# A nanobody against the helical surface of FlgN

A phenylalanine on a helix of the target, the flagellar biosynthesis protein FlgN from Pontibacillus, lay within reach of all three binding loops (CDRs) of the starting nanobody. All structures and outcomes described here were computed predictions, untested by experiment.

Target sequence: MSVQPILEVMKKHYALHESLLNLSRKKTEALKPDDIDTLQALLVEERKHIQGINGIENKRGQLVEEWFRIYSPQTSEKTISNMLSVLPEDSEKFELAGLFESFVTVLAQLKEQEQLNTELTKQSLQFVDLTLNMIQPQAKDMNYGNPKGQQAKSESNRSMFDSKA

Starting binder: QVQLQESGGGLVQAGGSLRLSCAAAGRTSSIFAIGWFRQAPGKEREFVGTMLRISGTTYYADSVKGRFIISRDNAKNTVYLQMNSLKPEDTAVYYCAAFGSSGTSGVLEKYWGQGTQVTVSS

Here is the predicted structure of the unmutated complex.
């Protein structure tokens, strides 16, 4: 029961998520001093990573489904966890199990990092509001084009990795 | 950037026991799994067993199940292979191996120690 094609796709899948975690950490550091130019550059790279992850997820899904069709057609949930439960104890299982365990950990770290980024963004917006309330705008209505609720939707709608696993 | 150093090999009588050690150094946080392989003369290197870094879950080849036990000492960054009820067919060079990130984005590597000889006499 060879898993080499799946293992190769999982290596790429892990690498993209590891890189995305690094970008998320850079976002945290840019949010602290409110470095908008750096944040904008990081968001461009982030979108490219998400596009690559979607393609890799599709390919992984196809390979995993084909594997179960050939080697374990009675298995209803076609997951890496269930694949590991069927595989013989050998070198390929060793690599896949280790990689999968580390991948799940990176996903958890990414979720935690993105939650922090969301909180820092909220704090930055609250600070701006407080400062503006202390400063009286000059002679005309200040319309910032900032309808209530849009900032929260913008952060959550970026779909970093809403925990789908 | 992971260095592995095996120790504990030697000569032992059949039915005896031996404990191998594998000390890991360098970027040990980048290791996903660490384990043991062996190679008898004229044969291909074969899997013996492994331990996953995060959970500590162990896997063993069928030929050693129930006789070999993998354990670790996180304070020393060391993984052990306790080999019990040894047989002459367990005679081989035993290698410690690690699978993990190379530190270069997107690159995963296997790392090998130099090997330690285990000889089981009848």
């Amino acid at each position: 029961m060879s898993v080499q094609p799946i293992l190769e796709v999982m290596k790429k899948h892990y690498a993209l998520h590891e890189s995305l975690l690094n970008l998320s950490r850079k976002k945290t550091e840019a949010l602290k001093p409110d470095d908008i130019d750096t944040l904008q550059a990081l968001l461009v790279e982030e979108r490219k990573h998400i596009q690559g992850i979607n393609g890799i997820e599709n390919k992984r899904g196809q390979l995993v489904e084909e594997w179960f069709r050939i080697y374990s057609p009675q298995t209803s949930e076609k997951t890496i966890s269930n694949m590991l439960s069927v595989l013989p104890e050998d070198s390929e299982k060793f690599e896949l199990a280790g990689l999968f365990e580390s991948f799940v950990t990176v996903l958890a770290q990414l979720k935690e990092q993105e939650q922090l980024n969301t909180e820092l963004t909220k704090q930055s917006l609250q600070f701006v509001d407080l400062t503006l309330n202390m400063i009286q705008p000059q002679a005309k209505d200040m319309n910032y084009g900032n309808p209530k609720g849009q900032q929260a939707k913008s952060e959550s709608n970026r779909s970093m990795f809403d925990s789908k696993a | 950037q992971v260095q592995l150093q095996e120790s504990g090999g030697g000569l032992v009588q059949a039915g005896g026991s031996l404990r191998l050690s594998c000390a890991a150094a360098g970027r040990t946080s980048s290791i996903f799994a660490i384990g043991w392989f062996r190679q008898a003369p004229g044969k291909e290197r074969e899997f013996v067993g492994t331990m996953l870094r995060i959970s500590g879950t162990t896997y063993y080849a069928d030929s050693v199940k129930g006789r070999f036990i993998i354990s670790r000492d996180n304070a020393k960054n060391t993984v052990y292979l306790q080999m019990n009820s040894l047989k002459p067919e367990d005679t081989a060079v035993y290698y410690c191996a690690a699978f993990g990130s190379s530190g270069t984005s997107g690159v995963l590597e296997k790392y090998w120690g130099q090997g330690t000889q285990v000889t089981v006499s009848s």

Residues were numbered sequentially along each chain, without an antibody numbering scheme. Each trial made one change to the current lead, the best design up to then, and was compared with it.

## CDR1 and CDR2 along the helix

In trial 1, changing phenylalanine 32 to threonine rendered the binder stickier in the prediction. The CDR1 ring had rested against target Tyr14, Gly98, Leu99 and Ser102. Threonine gave up Tyr14 and Leu99, touched Glu101, and hydrogen-bonded to Ser102 and the Gly98 backbone. Neighbouring contacts also shifted, but a small hydroxyl-bearing side chain appeared to suit this partly polar patch. The change was kept.

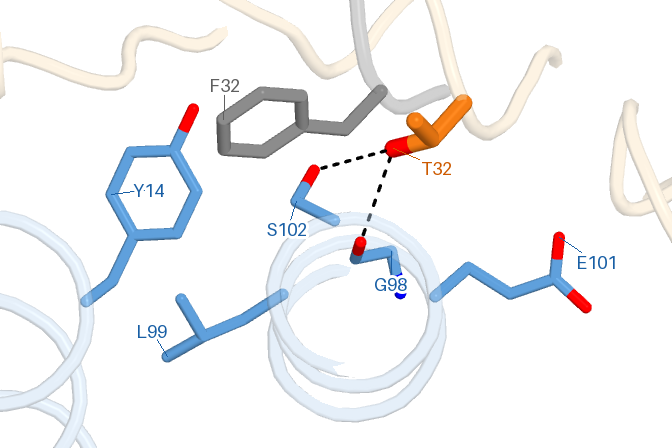
Binder phenylalanine 32 (gray) to threonine (orange), with target Tyr14, Gly98, Leu99, Glu101 and Ser102 in blue. In every panel, a dashed line is a polar contact in that particular model; the text goes by what most predictions agree on, which may be fewer bonds.

The predicted binding call for trial 2, isoleucine 54 to valine in CDR2, was essentially no change. Both residues lay against target Glu101 and hydrogen-bonded to it through their backbone, so the extra carbon of isoleucine seemed to matter little. Ile54 stayed.

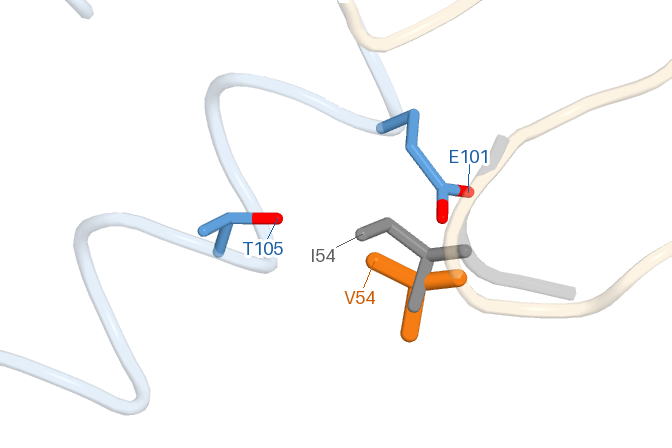
Isoleucine 54 to valine, with target Glu101 and Thr105.

Trial 3, alanine 33 to asparagine in CDR1, was a predicted improvement. Alanine had simply touched target Phe94. Asparagine kept that contact, hydrogen-bonded to the Phe94 backbone and reached Gly98, while the backbones of binder Arg53 and Ser55 gained bonds to target Glu101. The amide may have helped seat both loops, and it joined the current lead.

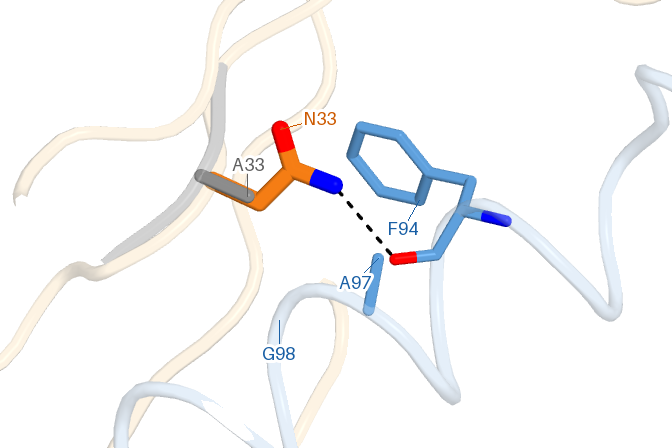
Alanine 33 to asparagine, with target Phe94, Ala97 and Gly98.

## The charged edge at target Glu89

In trial 4, tyrosine 59 to arginine strengthened modelled binding. The CDR2 tyrosine had leaned on target Glu89 and Lys93, whereas arginine formed a salt bridge with Glu89, a loop residue. That attraction apparently outweighed both the nearby positive charge of Lys93 and some contacts lost by binder Phe47 and Phe99. Arg59 was carried forward.

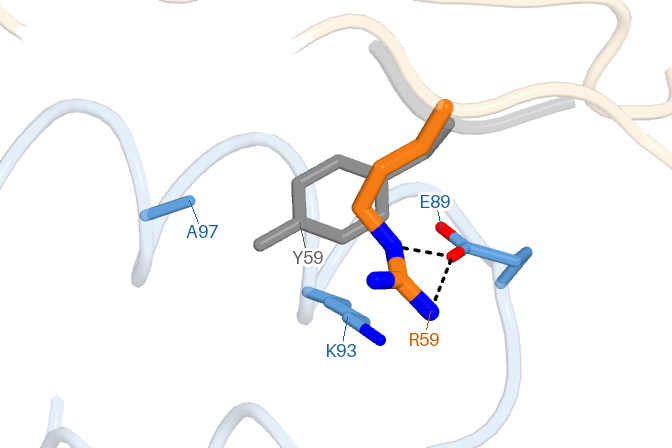
Tyrosine 59 to arginine, with target Glu89, Lys93 and Ala97.

## The target aromatics Phe94 and Tyr14

The computed call for trial 5, asparagine 33 to tyrosine, was a large loss. The variant could not be placed reliably on the target, so its contacts were unknown. Alanine and asparagine had both fitted beside target Phe94, suggesting that a ring was too bulky there. Asn33 stayed.

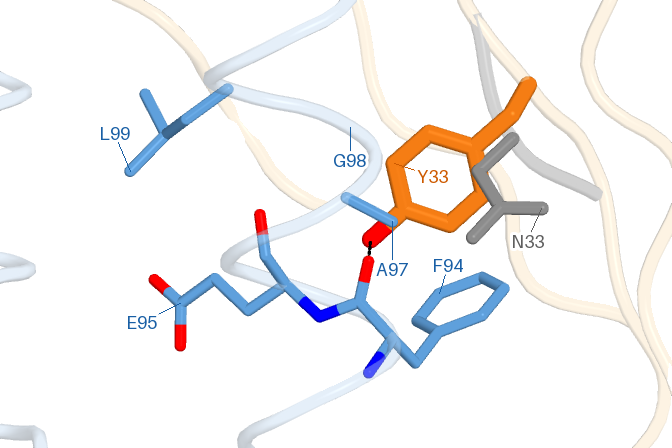
Asparagine 33 to tyrosine, with target Phe94, Glu95, Ala97, Gly98 and Leu99.

Trial 6, leucine 108 to asparagine in CDR3, brought a severe predicted impairment. Leucine had lain against target Tyr14, and no dependable binding arrangement emerged for its replacement. A polar amide was plausibly a poor substitute for hydrocarbon against that ring. Leu108 was retained.

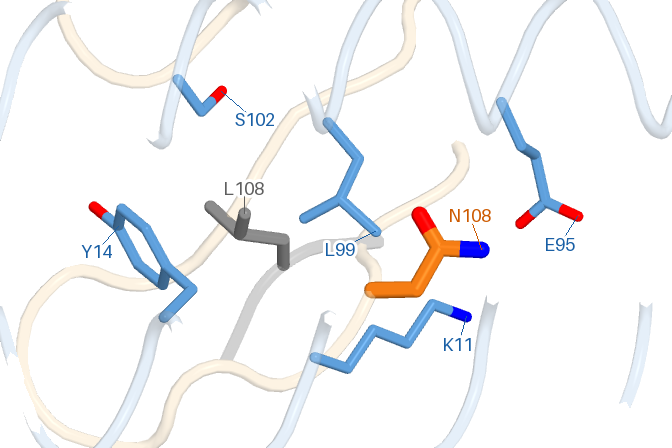
Leucine 108 to asparagine, laid onto the earlier design's pose, with target Lys11, Tyr14 and Leu99.

## Polar contacts near target Glu18 and Glu101

In trial 7, serine 105 to glutamate left the binder about as sticky as before in the prediction. This CDR3 serine had only grazed target Glu18, and the longer glutamate hydrogen-bonded to target Asn22. Exposed hydrogen bonds compete with water, which may be why this one added little. The change was not adopted.

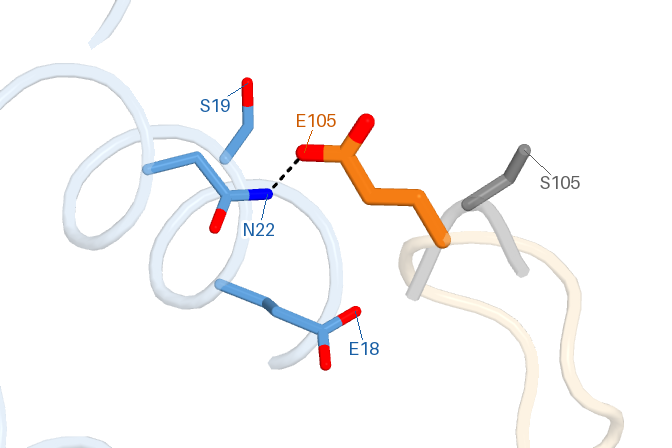
Serine 105 to glutamate, with target Glu18, Ser19 and Asn22.

For trial 8, serine 55 to threonine in CDR2, the computed binding call was no real change. Serine had bonded to target Glu101 through both backbone and side chain, while threonine kept only the side-chain bond. The shared hydroxyl was perhaps enough. The current lead kept Ser55.

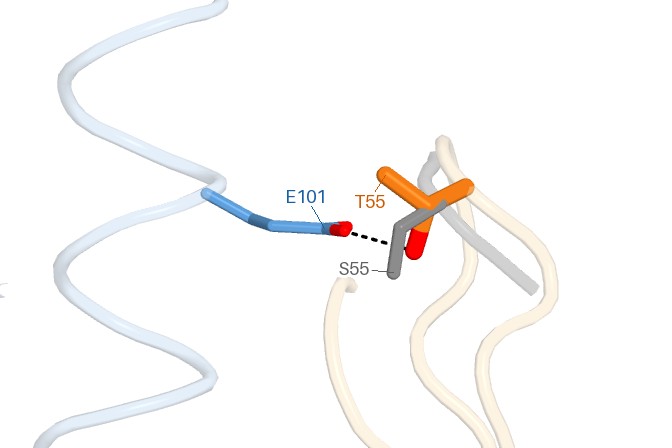
Serine 55 to threonine, with target Glu101.

## The helix face around target Gly98

Trial 9, phenylalanine 99 to methionine in CDR3, was predicted to impair binding greatly. The ring had covered target Glu95, Gly98 and Leu99, whereas methionine met Phe94 and Glu95. Binder Leu108 picked up target Leu99, but Thr32 lost its contact with target Glu101 and its bond to Ser102. The rigid ring may therefore have helped position CDR1 as well. Phe99 remained.

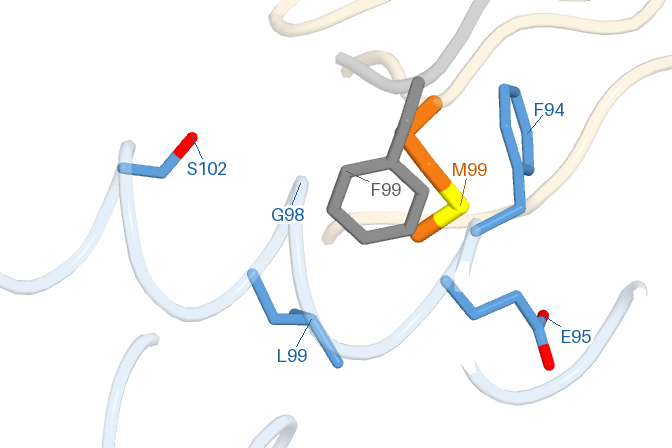
Phenylalanine 99 to methionine, with target Phe94, Glu95, Gly98, Leu99 and Ser102.

In trial 10, threonine 32 to proline made the modelled binder far less sticky. No trustworthy complex was obtained. Proline can donate no hydrogen bond and constrains the backbone, so it probably sacrificed the bonds to target Gly98 and Ser102 and may have distorted CDR1. Thr32 stayed.

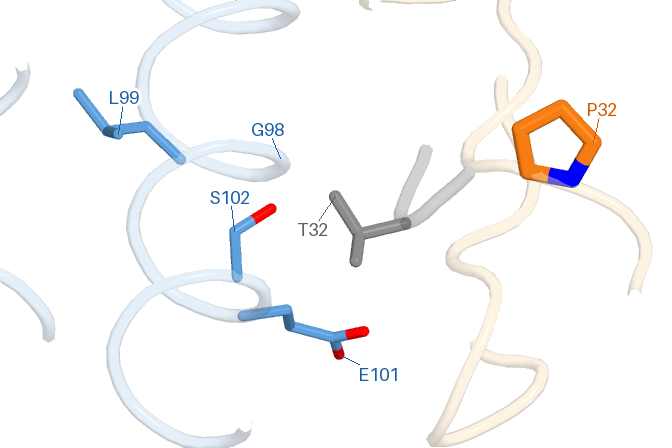
Threonine 32 to proline, laid onto the earlier design's pose, with target Gly98, Leu99, Glu101 and Ser102.

The predicted call for trial 11, alanine 98 to aspartate at the base of CDR3, was a heavy loss. Alanine had only brushed target Phe94, and the variant's placement was uncertain, so contacts did not explain the result. A charge in a confined, nonpolar spot may have unsettled the loop. The change was dropped.

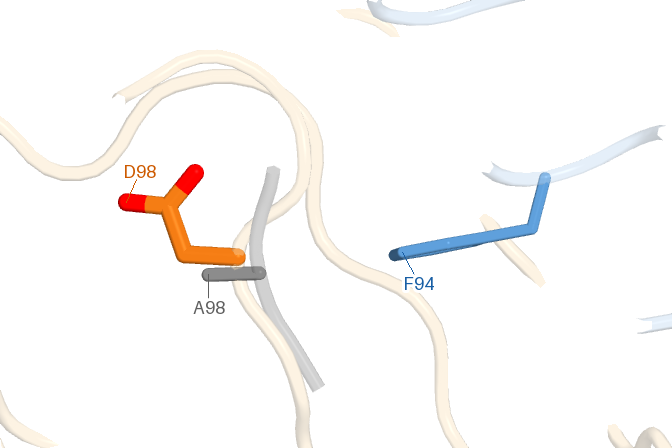
Alanine 98 to aspartate, laid onto the earlier design's pose, with target Phe94.

## Side chains facing target Glu101 and Tyr14

Trial 12, isoleucine 54 to leucine, was a predicted wash. Leucine preserved the contact and backbone bond with target Glu101 and also reached Val104, while binder Ser105 gained a bond to target Glu18. As with valine, the exact shape at this position seemed unimportant. The current lead was unchanged.

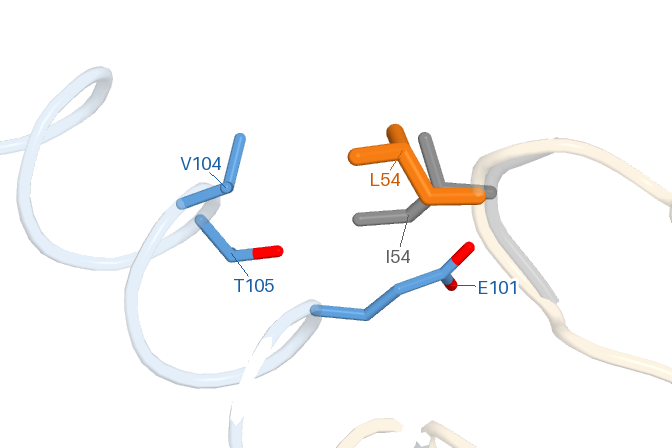
Isoleucine 54 to leucine, with target Glu101, Val104 and Thr105.

In trial 13, leucine 108 to isoleucine sharply weakened expected binding. Leucine had touched target Tyr14, but its isomer yielded no reliable placement. Taken with the asparagine result, this suggested that the position needed leucine's shape as well as its nonpolar character, since isoleucine branches closer to the backbone. Leu108 stayed.

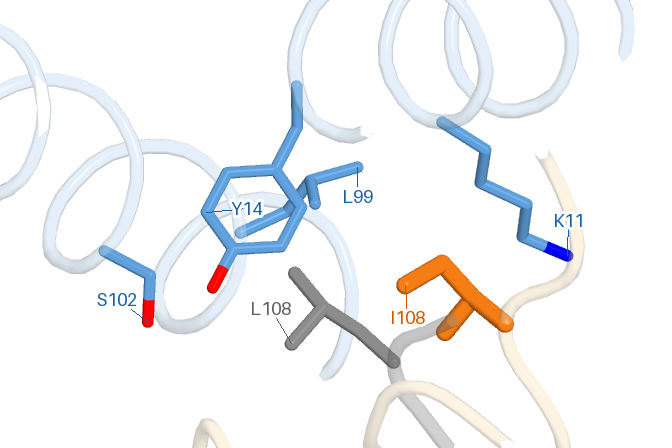
Leucine 108 to isoleucine, with target Lys11, Tyr14, Leu99 and Ser102.

The computed call for trial 14, leucine 52 to tryptophan in CDR2, was a large loss. Leucine had nestled against target Ala97 and Glu101, which tryptophan only skimmed. Binder Ile54 lost its hold on Glu101 and Thr32 its bond to target Ser102, although binder Ser105 gained one to target Glu18. The bulky indole probably displaced its neighbours, and it was not kept.

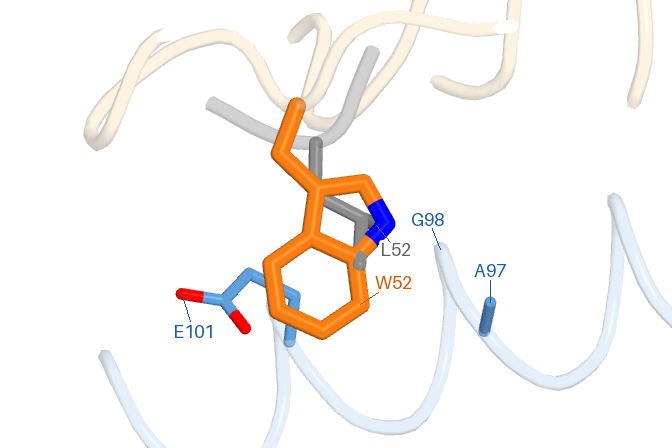
Leucine 52 to tryptophan, with target Ala97, Gly98 and Glu101.

Trial 15, leucine 52 to histidine, was a major predicted impairment. Histidine touched and hydrogen-bonded to target Glu101 but left Ala97. Binder Ile54 again parted from Glu101, and Thr32 sat less closely against target Gly98. The new bond apparently could not replace leucine's compact, nonpolar fit. Leu52 remained.

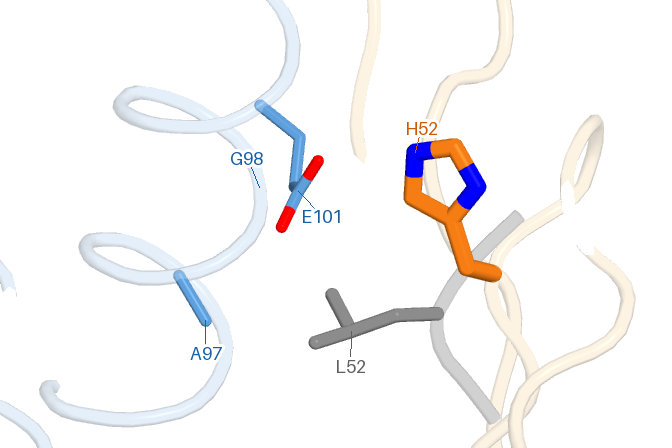
Leucine 52 to histidine, with target Ala97, Gly98 and Glu101.

## The whole interface

The best design came from trial 4 and combined phenylalanine 32 to threonine, alanine 33 to asparagine and tyrosine 59 to arginine. It was predicted to bind far better than the start, with a confidently modelled interface.

Final binder: QVQLQESGGGLVQAGGSLRLSCAAAGRTSSITNIGWFRQAPGKEREFVGTMLRISGTTRYADSVKGRFIISRDNAKNTVYLQMNSLKPEDTAVYYCAAFGSSGTSGVLEKYWGQGTQVTVSS

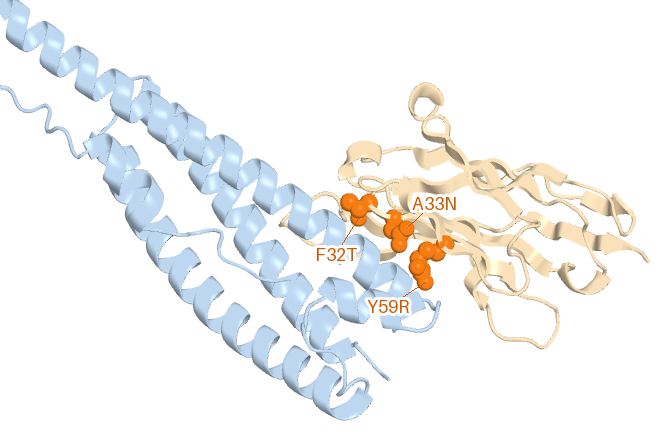
The final complex, with the target pale blue, the binder pale orange and side chains differing from the start as orange spheres.

The predictions favored small hydrogen-bonding side chains in CDR1: Thr32 for target Gly98 and Ser102, and Asn33 for the backbone of target Phe94. They also favored a positive charge at binder position 59, opposite target Glu89. Nonpolar support came from Leu52 against target Ala97 and Glu101, the Phe99 ring over target Glu95, Gly98 and Leu99, and Leu108 against target Tyr14.

The backbone of binder residues 53 to 55 held target Glu101, and similar side chains were tolerated at 54 and 55, as was glutamate at 105. Binder Phe37, Thr50, Ala97 and Lys110 surrounded target Phe94 but were never varied.

The predictions argued against proline at binder position 32, a large ring at 33, aromatic replacements at 52, a negative charge at 98 and methionine at 99. At 108, even a change as modest as leucine to isoleucine was one to avoid.